# Antibody Fv design against a Caproiciproducens faecalis cupin type-2 domain-containing protein

Target sequence: MEKIYKKMAQENWKDVVVNDRRVGVKIKNFEAEKANLRLQEIEYTGRDSKAHQHIHEQIVITIRGTMDMTIEDRVYHLEPGDFIAIPPDAMHYTRVTDPNGVNNLLIFIPKQDERY

Starting Fv, numbered sequentially along each chain: VH: QVQLVESGGGVVQPGRSLRLSCAASGFDISSKSVHWVRQAPGKGLEWVAVMYGYNGDTDYVDSVKGRFTISRDNSKNTLYLQMNRLRAEDTAVYYCARGFSGSANSENPGNPNYRNVWGQGTTVTVSS VL: DIQMTQSPSSLSASVGDRVTITCRASQGIYEYLGWYQQKPGKAPKRLIYAADNLESGVPSRFSGSGSGTEFTLTISSVQPEDFVTYYCLQIYSPPLTFGGGTKVEIK

The predicted pose of the binder on its target:
């Protein structure tokens, strides 16, 4: 499996499905040697995402559009080019604020399939 | 149950210092953001400061920047507000509180991580 | 900084009246607003979060509405225990800011 290079423009988007329903999120994945990378596109819904936490640090880089990321009692307003690192085990959720949706790059460290 | 209890208030002269404590029970102080909110006699509520749980970052209202400092002692499950160079305008009841955010998502309501909790307050009086 | 302008500063009502309190934000804050009740000598208690979501255990006569810059708290039929002070709070950006408060008094 190639861990050095992937031309993401040639990859197909995959809809995220929860309980047999599309949730307005589509993704493309790249598994590198020490991290998982994900391109993500989220449509505008006017609703918050499900709050959750995980053991991985999750870095989010907003490429297009705007969204809010709530970590604890702080709302971070993400614009194109902004970086945020969600600490391990931090409770967080998001809301897309751009009517045209948002595109993000996600980085998970260590890889999502690794455990302590 | 989840509880916050403030202490350390008192009467002090202008220019002096005071340290407030906010003791948490029912949750780890290091895992949740905890805020200070104050209320001057006969006045409204004013947000003062926060320490964010997981990374320890802080924010302050401009009127206290450089004078007030939040810290915490995780082994005592306690947040502190160090108040230096106190002024008469700092006279207030000081509350600590958590859980100001909340989400309409049906899987988020009722989550104990978002429960809004206040202490009962401690009084600081700055006068000559 | 985001200013929250709350009105009126006080109002008088009889038991059973409908009461409406408003907050205006100096800039758009989407739905990042909560409503709080404070009885004399007590800490505040949250009634509404995210503009229109009722906190668990709060009576259904309380409701919130609004988004962007204009927000309302409504008490559909005010009860004797509701004659206290109310505040809005924006959490969109630090510093967090409360409205100036509304004292609801018995007529």
């Amino acid at each position: 499996m190639e861990k050095i290079y992937k031309k993401m423009a040639q990859e197909n988007w995959k809809d995220v499905v929860v309980n047999d329903r599309r949730v307005g999120v589509k993704i493309k994945n790249f598994e590198a040697e020490k991290a998982n990378l994900r391109l993500q596109e989220i449509e505008y819904t006017g609703r918050d995402s499900k709050a959750h936490q995980h053991i991985h640090e999750q870095i989010v880089i907003t490429i297009r559009g705007t969204m809010d990321m709530t970590i604890e009692d702080r709302v971070y307003h993400l614009e194109p080019g902004d970086f945020i690192a969600i600490p391990p085990d931090a409770m967080h959720y998001t809301r897309v604020t751009d009517p045209n949706g948002v595109n993000n790059l996600l980085i998970f460290i260590p890889k999502q399939d690794e455990r302590y | 149950q989840v509880q916050l209890v403030e202490s350390g208030g008192g009467v002090v002269q202008p220019g002096r210092s005071l340290r407030l404590s906010c003791a948490a029970s029912g949750f780890d102080i290091s895992s949740k953001s905890v805020h200070w909110v104050r209320q001057a006699p006969g006045k409204g509520l004013e947000w003062v400061a926060v320490m964010y749980g997981y990374n320890g970052d802080t924010d302050y209202v401009d009127s206290v920047k450089g004078r007030f400092t939040i810290s915490r002692d995780n082994s005592k499950n306690t947040l502190y507000l160090q108040m230096n160079r106190l002024r008469a305008e700092d006279t207030a009841v000081y509350y600590c509180a958590r859980g100001f955010s909340g989400s309409a998502n049906s899987e988020n309501p009722g989550n104990p991580n978002y429960r809004n909790v206040w202490g009962q307050g401690t009084t600081v009086t700055v006068s000559s | 900084d985001i200013q929250m302008t709350q009105s009126p500063s006080s109002l008088s009502a009889s038991v059973g009246d409908r009461v409406t309190i408003t907050c205006r934000a100096s800039q758009g804050i989407y739905e990042y607003l909560g409503w709080y009740q404070q009885k004399p000598g007590k800490a505040p208690k949250r009634l509404i979060y995210a503009a229109d979501n009722l906190e668990s255990g709060v009576p259904s006569r309380f409701s919130g509405s609004g988004s962007g810059t204009e927000f309302t708290l409504t008490i559909s039929s005010v009860q004797p225990e509701d004659f206290v002070t109310y505040y809005c709070l924006q959490i969109y950006s630090p510093p967090l800011t409360f409205g100036g408060g509304t004292k609801v008094e018995i007529k």

All structures and binding changes here are computed predictions, not measurements.

## Round 1: heavy-chain N105M + N108I

This variant's predicted affinity sinks below the baseline, the starting design. Both CDR-H3 asparagines hydrogen-bond to the backbone of the target's Asp48–Ala51 loop. Their hydrophobic replacements have no equivalent donors, but without a reliable pose neither can be singled out.

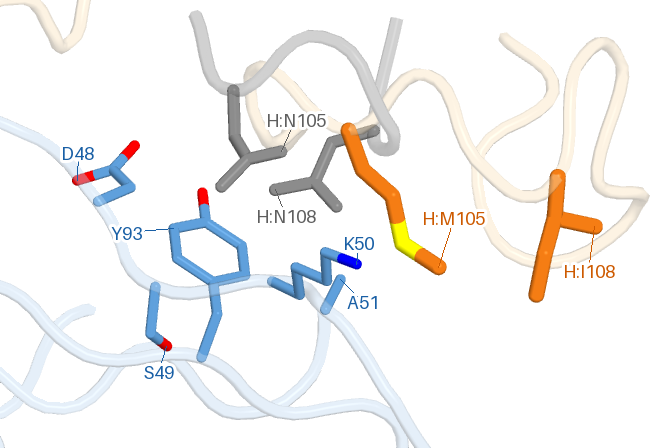
Heavy-chain N105M + N108I near target Asp48–Ala51, with old side chains gray, new ones orange and target residues blue. In every panel, a dashed line is a polar contact in that particular model; the discussion ignores those that don't recur across predictions.

## Round 2: heavy-chain Y54W

Y54W is predicted to be neutral for binding. In CDR-H2, the larger ring keeps tyrosine's packing against target Glu72 and Pro87 and adds Ile71 and Tyr76. Heavy-chain Asn108 loses its hydrogen bonds, possibly offsetting that gain. The baseline stays.

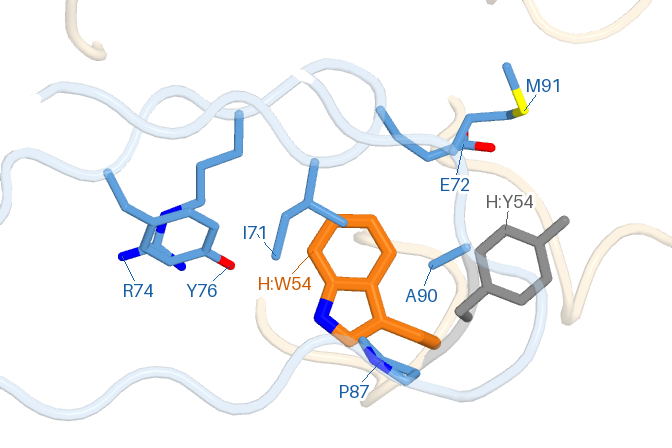
Heavy-chain Y54W near target Ile71, Glu72, Tyr76 and Pro87.

## Round 3: heavy-chain G99N + N108M

In the model, this pair basically leaves binding as it was, and it is not kept. Heavy-chain Asn99 retains glycine's backbone hydrogen bond to target Asp73. Heavy-chain Met108 makes no lasting contact, suggesting that the original asparagine's bonds are dispensable.

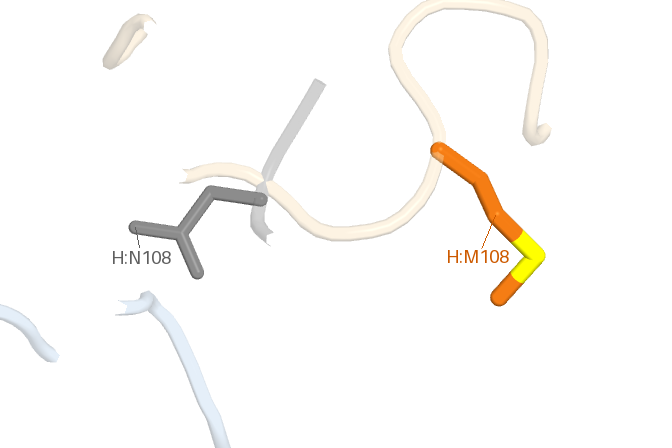
Heavy-chain N108M, with the old binder overlaid on the new pose and no target residue close enough to draw.

## Round 4: heavy-chain Y54W + light-chain Y32W

With these mutations, predicted affinity slips and the pose is uncertain. Light-chain Tyr32, in CDR-L1, hydrogen-bonds to target Asp68 and rests against Val75, while tryptophan is bulkier and lacks the hydroxyl. Since Y54W alone is neutral, suspicion falls on Y32W or the combination.

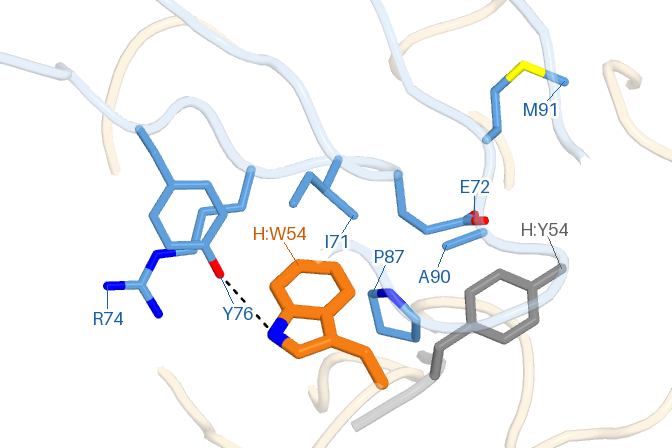
Heavy-chain Y54W beside target Ile71, Glu72, Tyr76 and Pro87.

## Round 5: heavy-chain G99S + light-chain P94V

Following these mutations, the Fv is expected to bind about as strongly as before. Heavy-chain Ser99 keeps the bond to target Asp73, which needs only backbone. Light-chain Val94 gives up proline's glancing contact with target Arg74. Neither is kept.

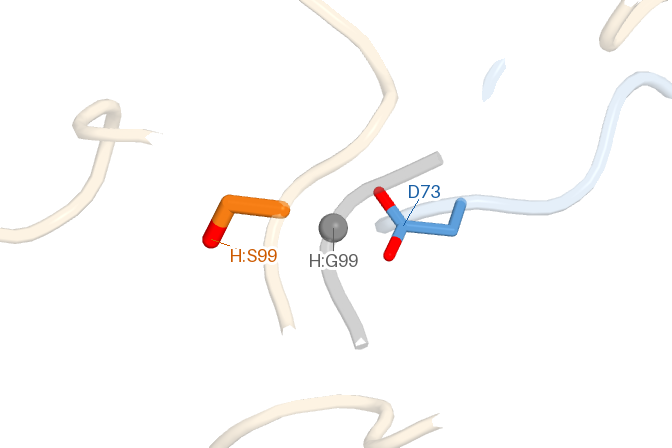
Heavy-chain G99S beside target Asp73.

## Round 6: heavy-chain F100Y + N111V

This variant's modelled affinity falls below the baseline. Heavy-chain Phe100 bonds to target Asp73 through its backbone, and heavy-chain Asn111 only grazes target Met91. No dependable pose emerges, so the cause is unresolved.

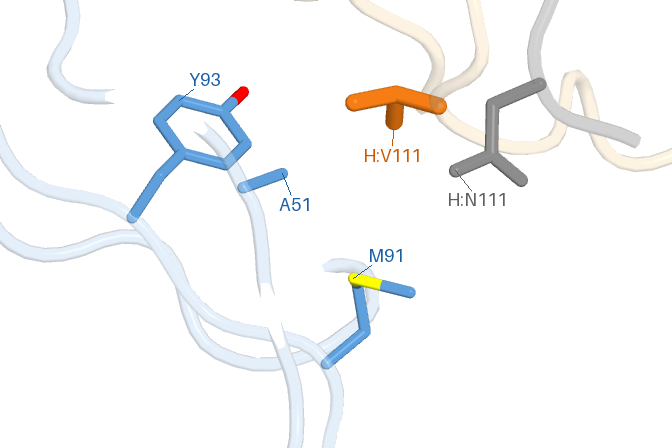
Heavy-chain N111V near target Ala51, Met91 and Tyr93.

## Round 7: heavy-chain N108F

N108F is predicted to be favorable for binding and becomes the baseline. Phenylalanine gives up asparagine's bonds to target Ser49 and Ala51 and makes no persistent contact itself. Heavy-chain Asn105 now lies against target Lys50 and pairs backbone to backbone with Ala51, so the benefit may come indirectly from a reshaped CDR-H3.

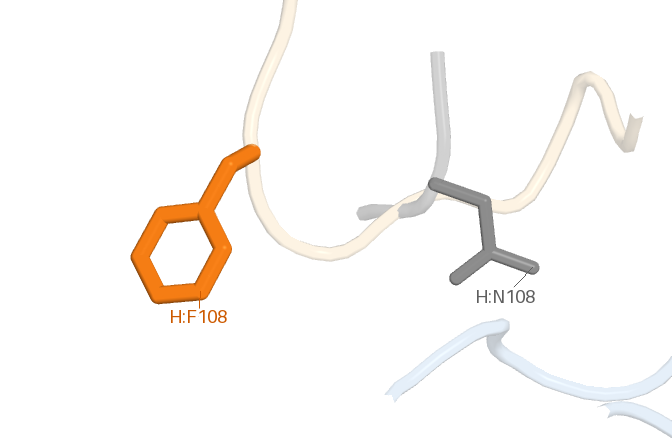
Heavy-chain N108F, with the old binder overlaid on the new pose and no target residue within drawing range.

## Round 8: heavy-chain S103K

What S103K does in the model is reduce binding. Lysine turns serine's hydrogen bond with target Asp48 into a salt bridge, but heavy-chain Gly102 loses its backbone bond to target Tyr93. The longer side chain probably displaces the loop, costing more than the charge pair returns.

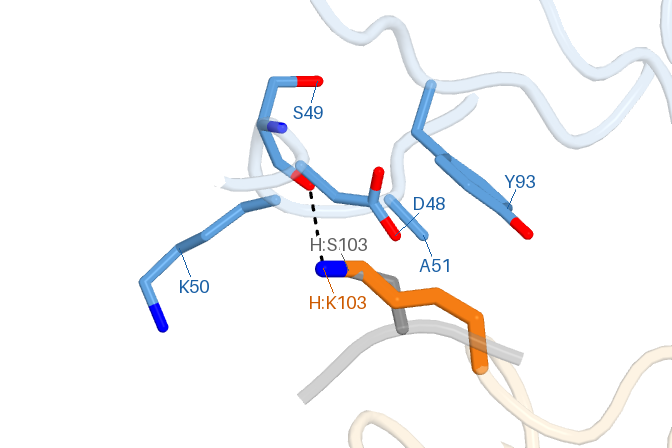
Heavy-chain S103K near target Asp48, Ser49 and Tyr93.

## Round 9: heavy-chain S101Q

Where S101Q is made, predicted affinity drops sharply. Serine hydrogen-bonds to target Asp73 through both side chain and backbone. Glutamine is also polar but may be too long for that arrangement, though no trustworthy pose confirms this.

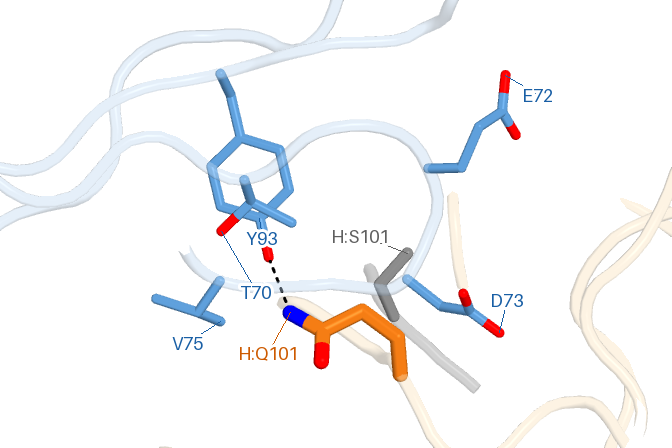
Heavy-chain S101Q near target Glu72, Asp73 and Tyr93.

## Round 10: heavy-chain Y54S + light-chain Y92W

Following this pair, the Fv is predicted to bind far more weakly, with no settled pose. Serine removes the ring that covers target Ile71, Glu72, Tyr76 and Pro87. Tryptophan enlarges a CDR-L3 residue that packs against and hydrogen-bonds to target His77. Either could be responsible.

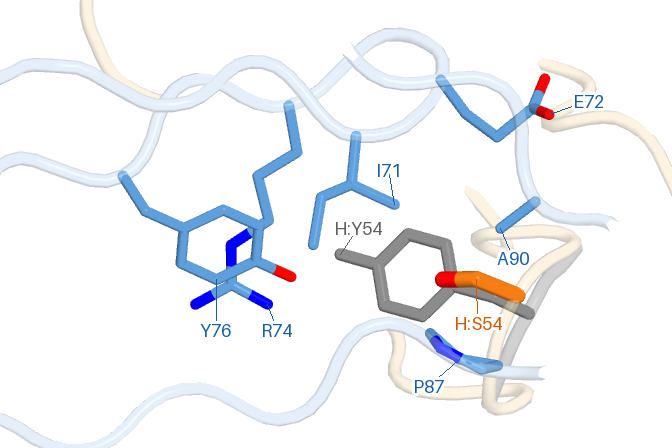
Heavy-chain Y54S near target Ile71, Glu72, Tyr76 and Pro87.

## Round 11: heavy-chain A104S + light-chain S93E

This variant's predicted affinity rises above the baseline, and both mutations carry forward. Neither position has a stable contact beforehand. Heavy-chain Ser104 now hydrogen-bonds to target Asp48 through backbone and hydroxyl, while light-chain Glu93 hydrogen-bonds to target His77. Both are plausible polar matches, and their contributions cannot be separated.

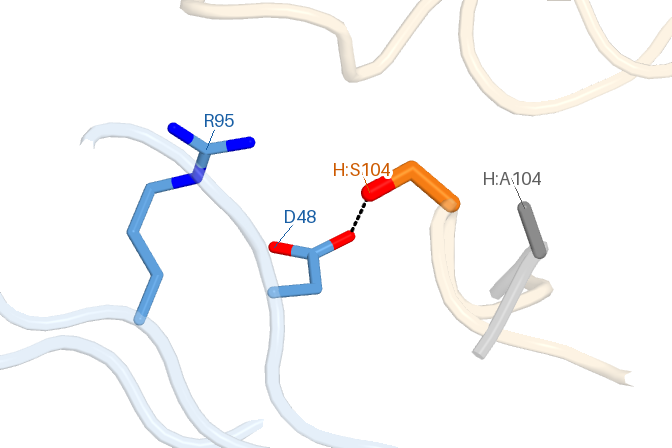
Heavy-chain A104S near target Asp48 and Arg95.

## Round 12: heavy-chain S103M

S103M is computed to be strongly unfavorable for binding. Methionine adds packing against target Ala51 but loses serine's bond to the Ser49 backbone, and heavy-chain Ser104 loses its backbone bond to target Asp48. As with lysine, a long side chain seems to disturb neighboring backbone contacts.

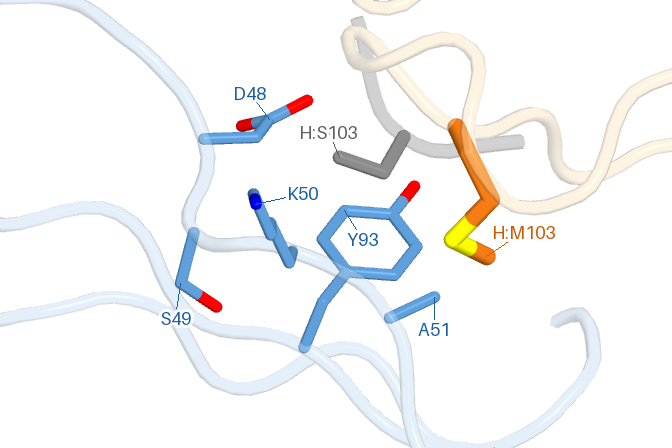
Heavy-chain S103M near target Asp48, Ser49, Ala51 and Tyr93.

## Round 13: heavy-chain N111R + light-chain Y30D

These mutations basically leave predicted binding unchanged and are not kept. Heavy-chain Arg111 finds no regular partner. Light-chain Asp30 trades tyrosine's packing on target Arg95 and Thr97 for a like-charge approach to Asp68. A new salt bridge between heavy-chain Asp59 and target Arg74 may compensate.

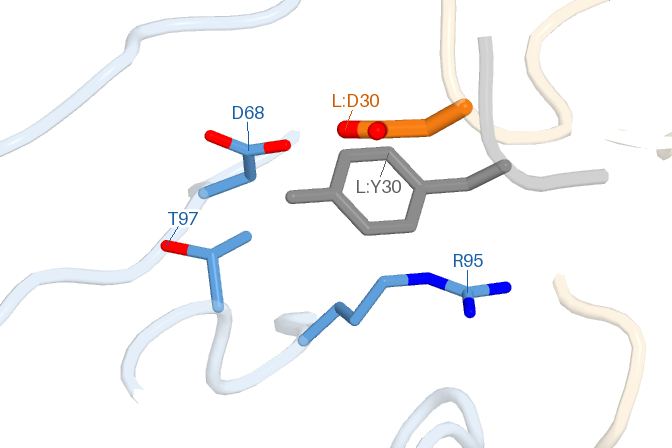
Light-chain Y30D near target Asp68, Arg95 and Thr97.

## Round 14: heavy-chain F100N

With F100N, modelled affinity falls steeply. Both this position and heavy-chain Gly99 lose their backbone bonds to target Asp73. Although the phenyl ring has no evident target contact, it may hold the base of CDR-H3 in shape.

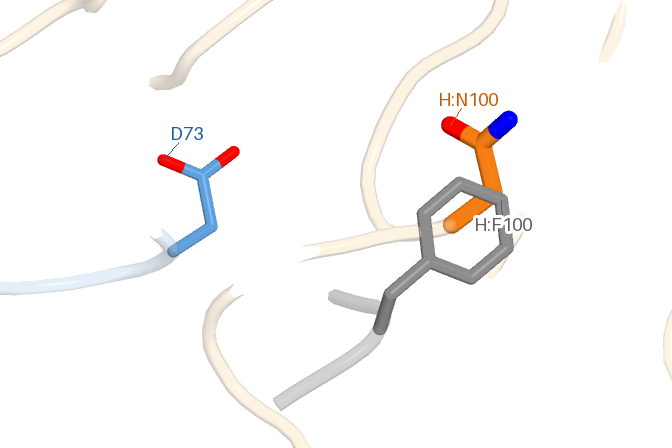
Heavy-chain F100N near target Asp73.

## Round 15: heavy-chain S101R

Following S101R, the Fv is expected to bind much more weakly. Arginine gains a salt bridge to target Asp48 and hydrogen bonds to Thr70 and Tyr93. However, serine's bonds to target Asp73 disappear, as does the one from heavy-chain His35. Together with glutamine, this suggests that the site needs a short side chain.

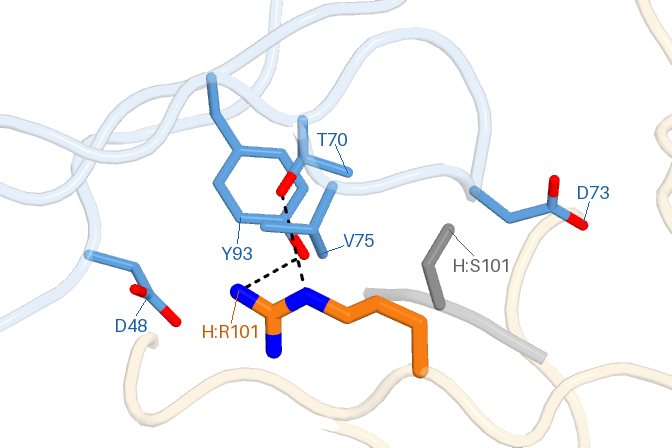
Heavy-chain S101R near target Asp48, Thr70, Asp73 and Tyr93.

## Round 16: light-chain I91L

The I91L variant's predicted affinity dips below the baseline. Isoleucine just brushes target Val75, and leucine brushes Asp73 as well. Contacts shift elsewhere, including around target Glu72, but do not clearly explain the loss.

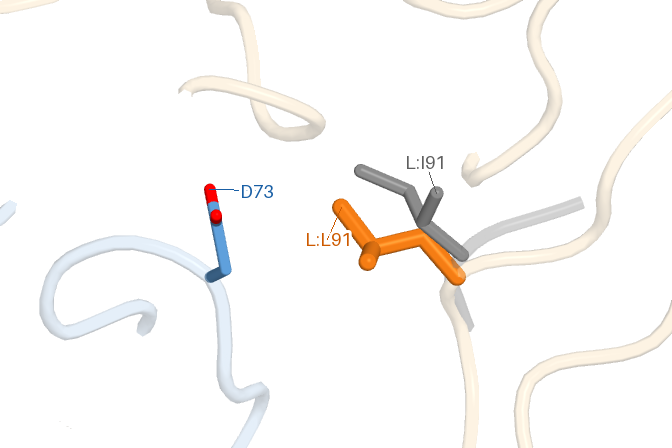
Light-chain I91L near target Asp73.

## Round 17: heavy-chain K32S

K32S is predicted to favor binding and is kept. It removes a CDR-H1 salt bridge to target Glu72, which serine scarcely reaches. Heavy-chain Ser33 and the backbone of heavy-chain Gly53 now hydrogen-bond to that glutamate, so losing the long lysine may let the loops settle around it.

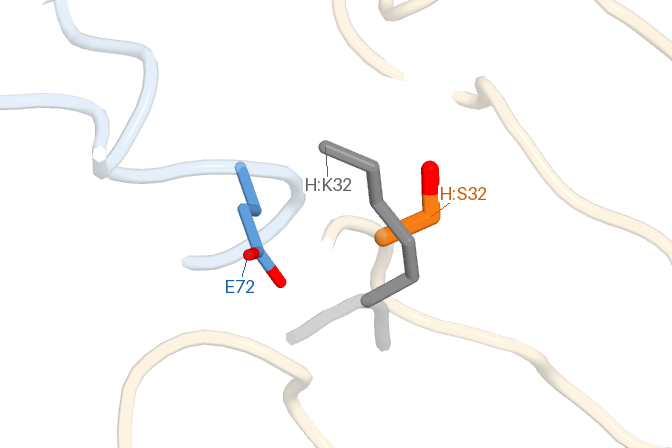
Heavy-chain K32S near target Glu72.

## The resulting design

The best design carries heavy-chain K32S + A104S + N108F and light-chain S93E. It is predicted to bind far better than the start, with moderate confidence in the interface.

Final sequence: VH: QVQLVESGGGVVQPGRSLRLSCAASGFDISSSSVHWVRQAPGKGLEWVAVMYGYNGDTDYVDSVKGRFTISRDNSKNTLYLQMNRLRAEDTAVYYCARGFSGSSNSEFPGNPNYRNVWGQGTTVTVSS VL: DIQMTQSPSSLSASVGDRVTITCRASQGIYEYLGWYQQKPGKAPKRLIYAADNLESGVPSRFSGSGSGTEFTLTISSVQPEDFVTYYCLQIYEPPLTFGGGTKVEIK

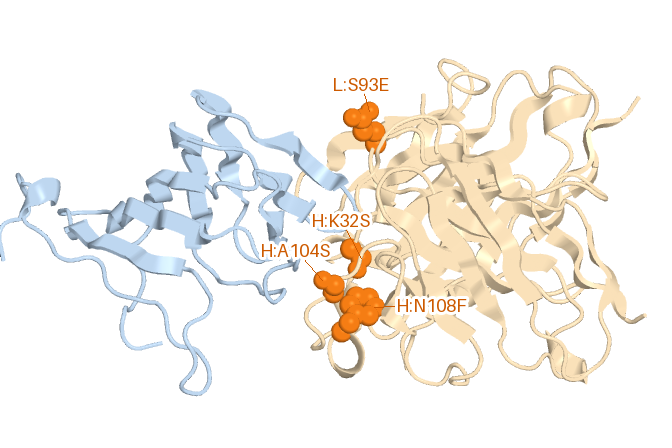
The final complex, with the target pale blue, the binder pale orange and side chains changed from the start as orange spheres.

## What the target wants from a binder

The predictions favor a close hydrogen-bond network around target Glu72 and Asp73, supplied by heavy-chain Ser33, His35, Ser101 and the backbones of positions 53, 54, 99 and 100. They favor keeping heavy-chain Phe100, while neighboring position 99 appears to tolerate serine or asparagine. Toward target Asp48, Ser49 and Tyr93, they favor small residues: heavy-chain Gly102, Ser103 and Ser104.

Aromatic side chains surround this polar center. Heavy-chain position 54 accepts tyrosine or tryptophan against target Ile71, Tyr76 and Pro87, and heavy-chain Tyr114 covers target Met91 and Tyr93. Light-chain Tyr32 and Tyr92 meet target Asp68 and His77, respectively, and light-chain Glu31 pairs with target Arg95. Heavy-chain Phe108 is favored without steady target contact. Light-chain Glu93 is less certain, since its bond to target His77 does not persist in the final model.

The predictions argue against long side chains at heavy-chain 101 and 103, asparagine at heavy-chain 100 and leucine at light-chain 91. They also caution against pursuing salt bridges for their own sake: basic residues at heavy-chain 32, 101 and 103 each form one, yet serine is predicted to bind better at all three positions.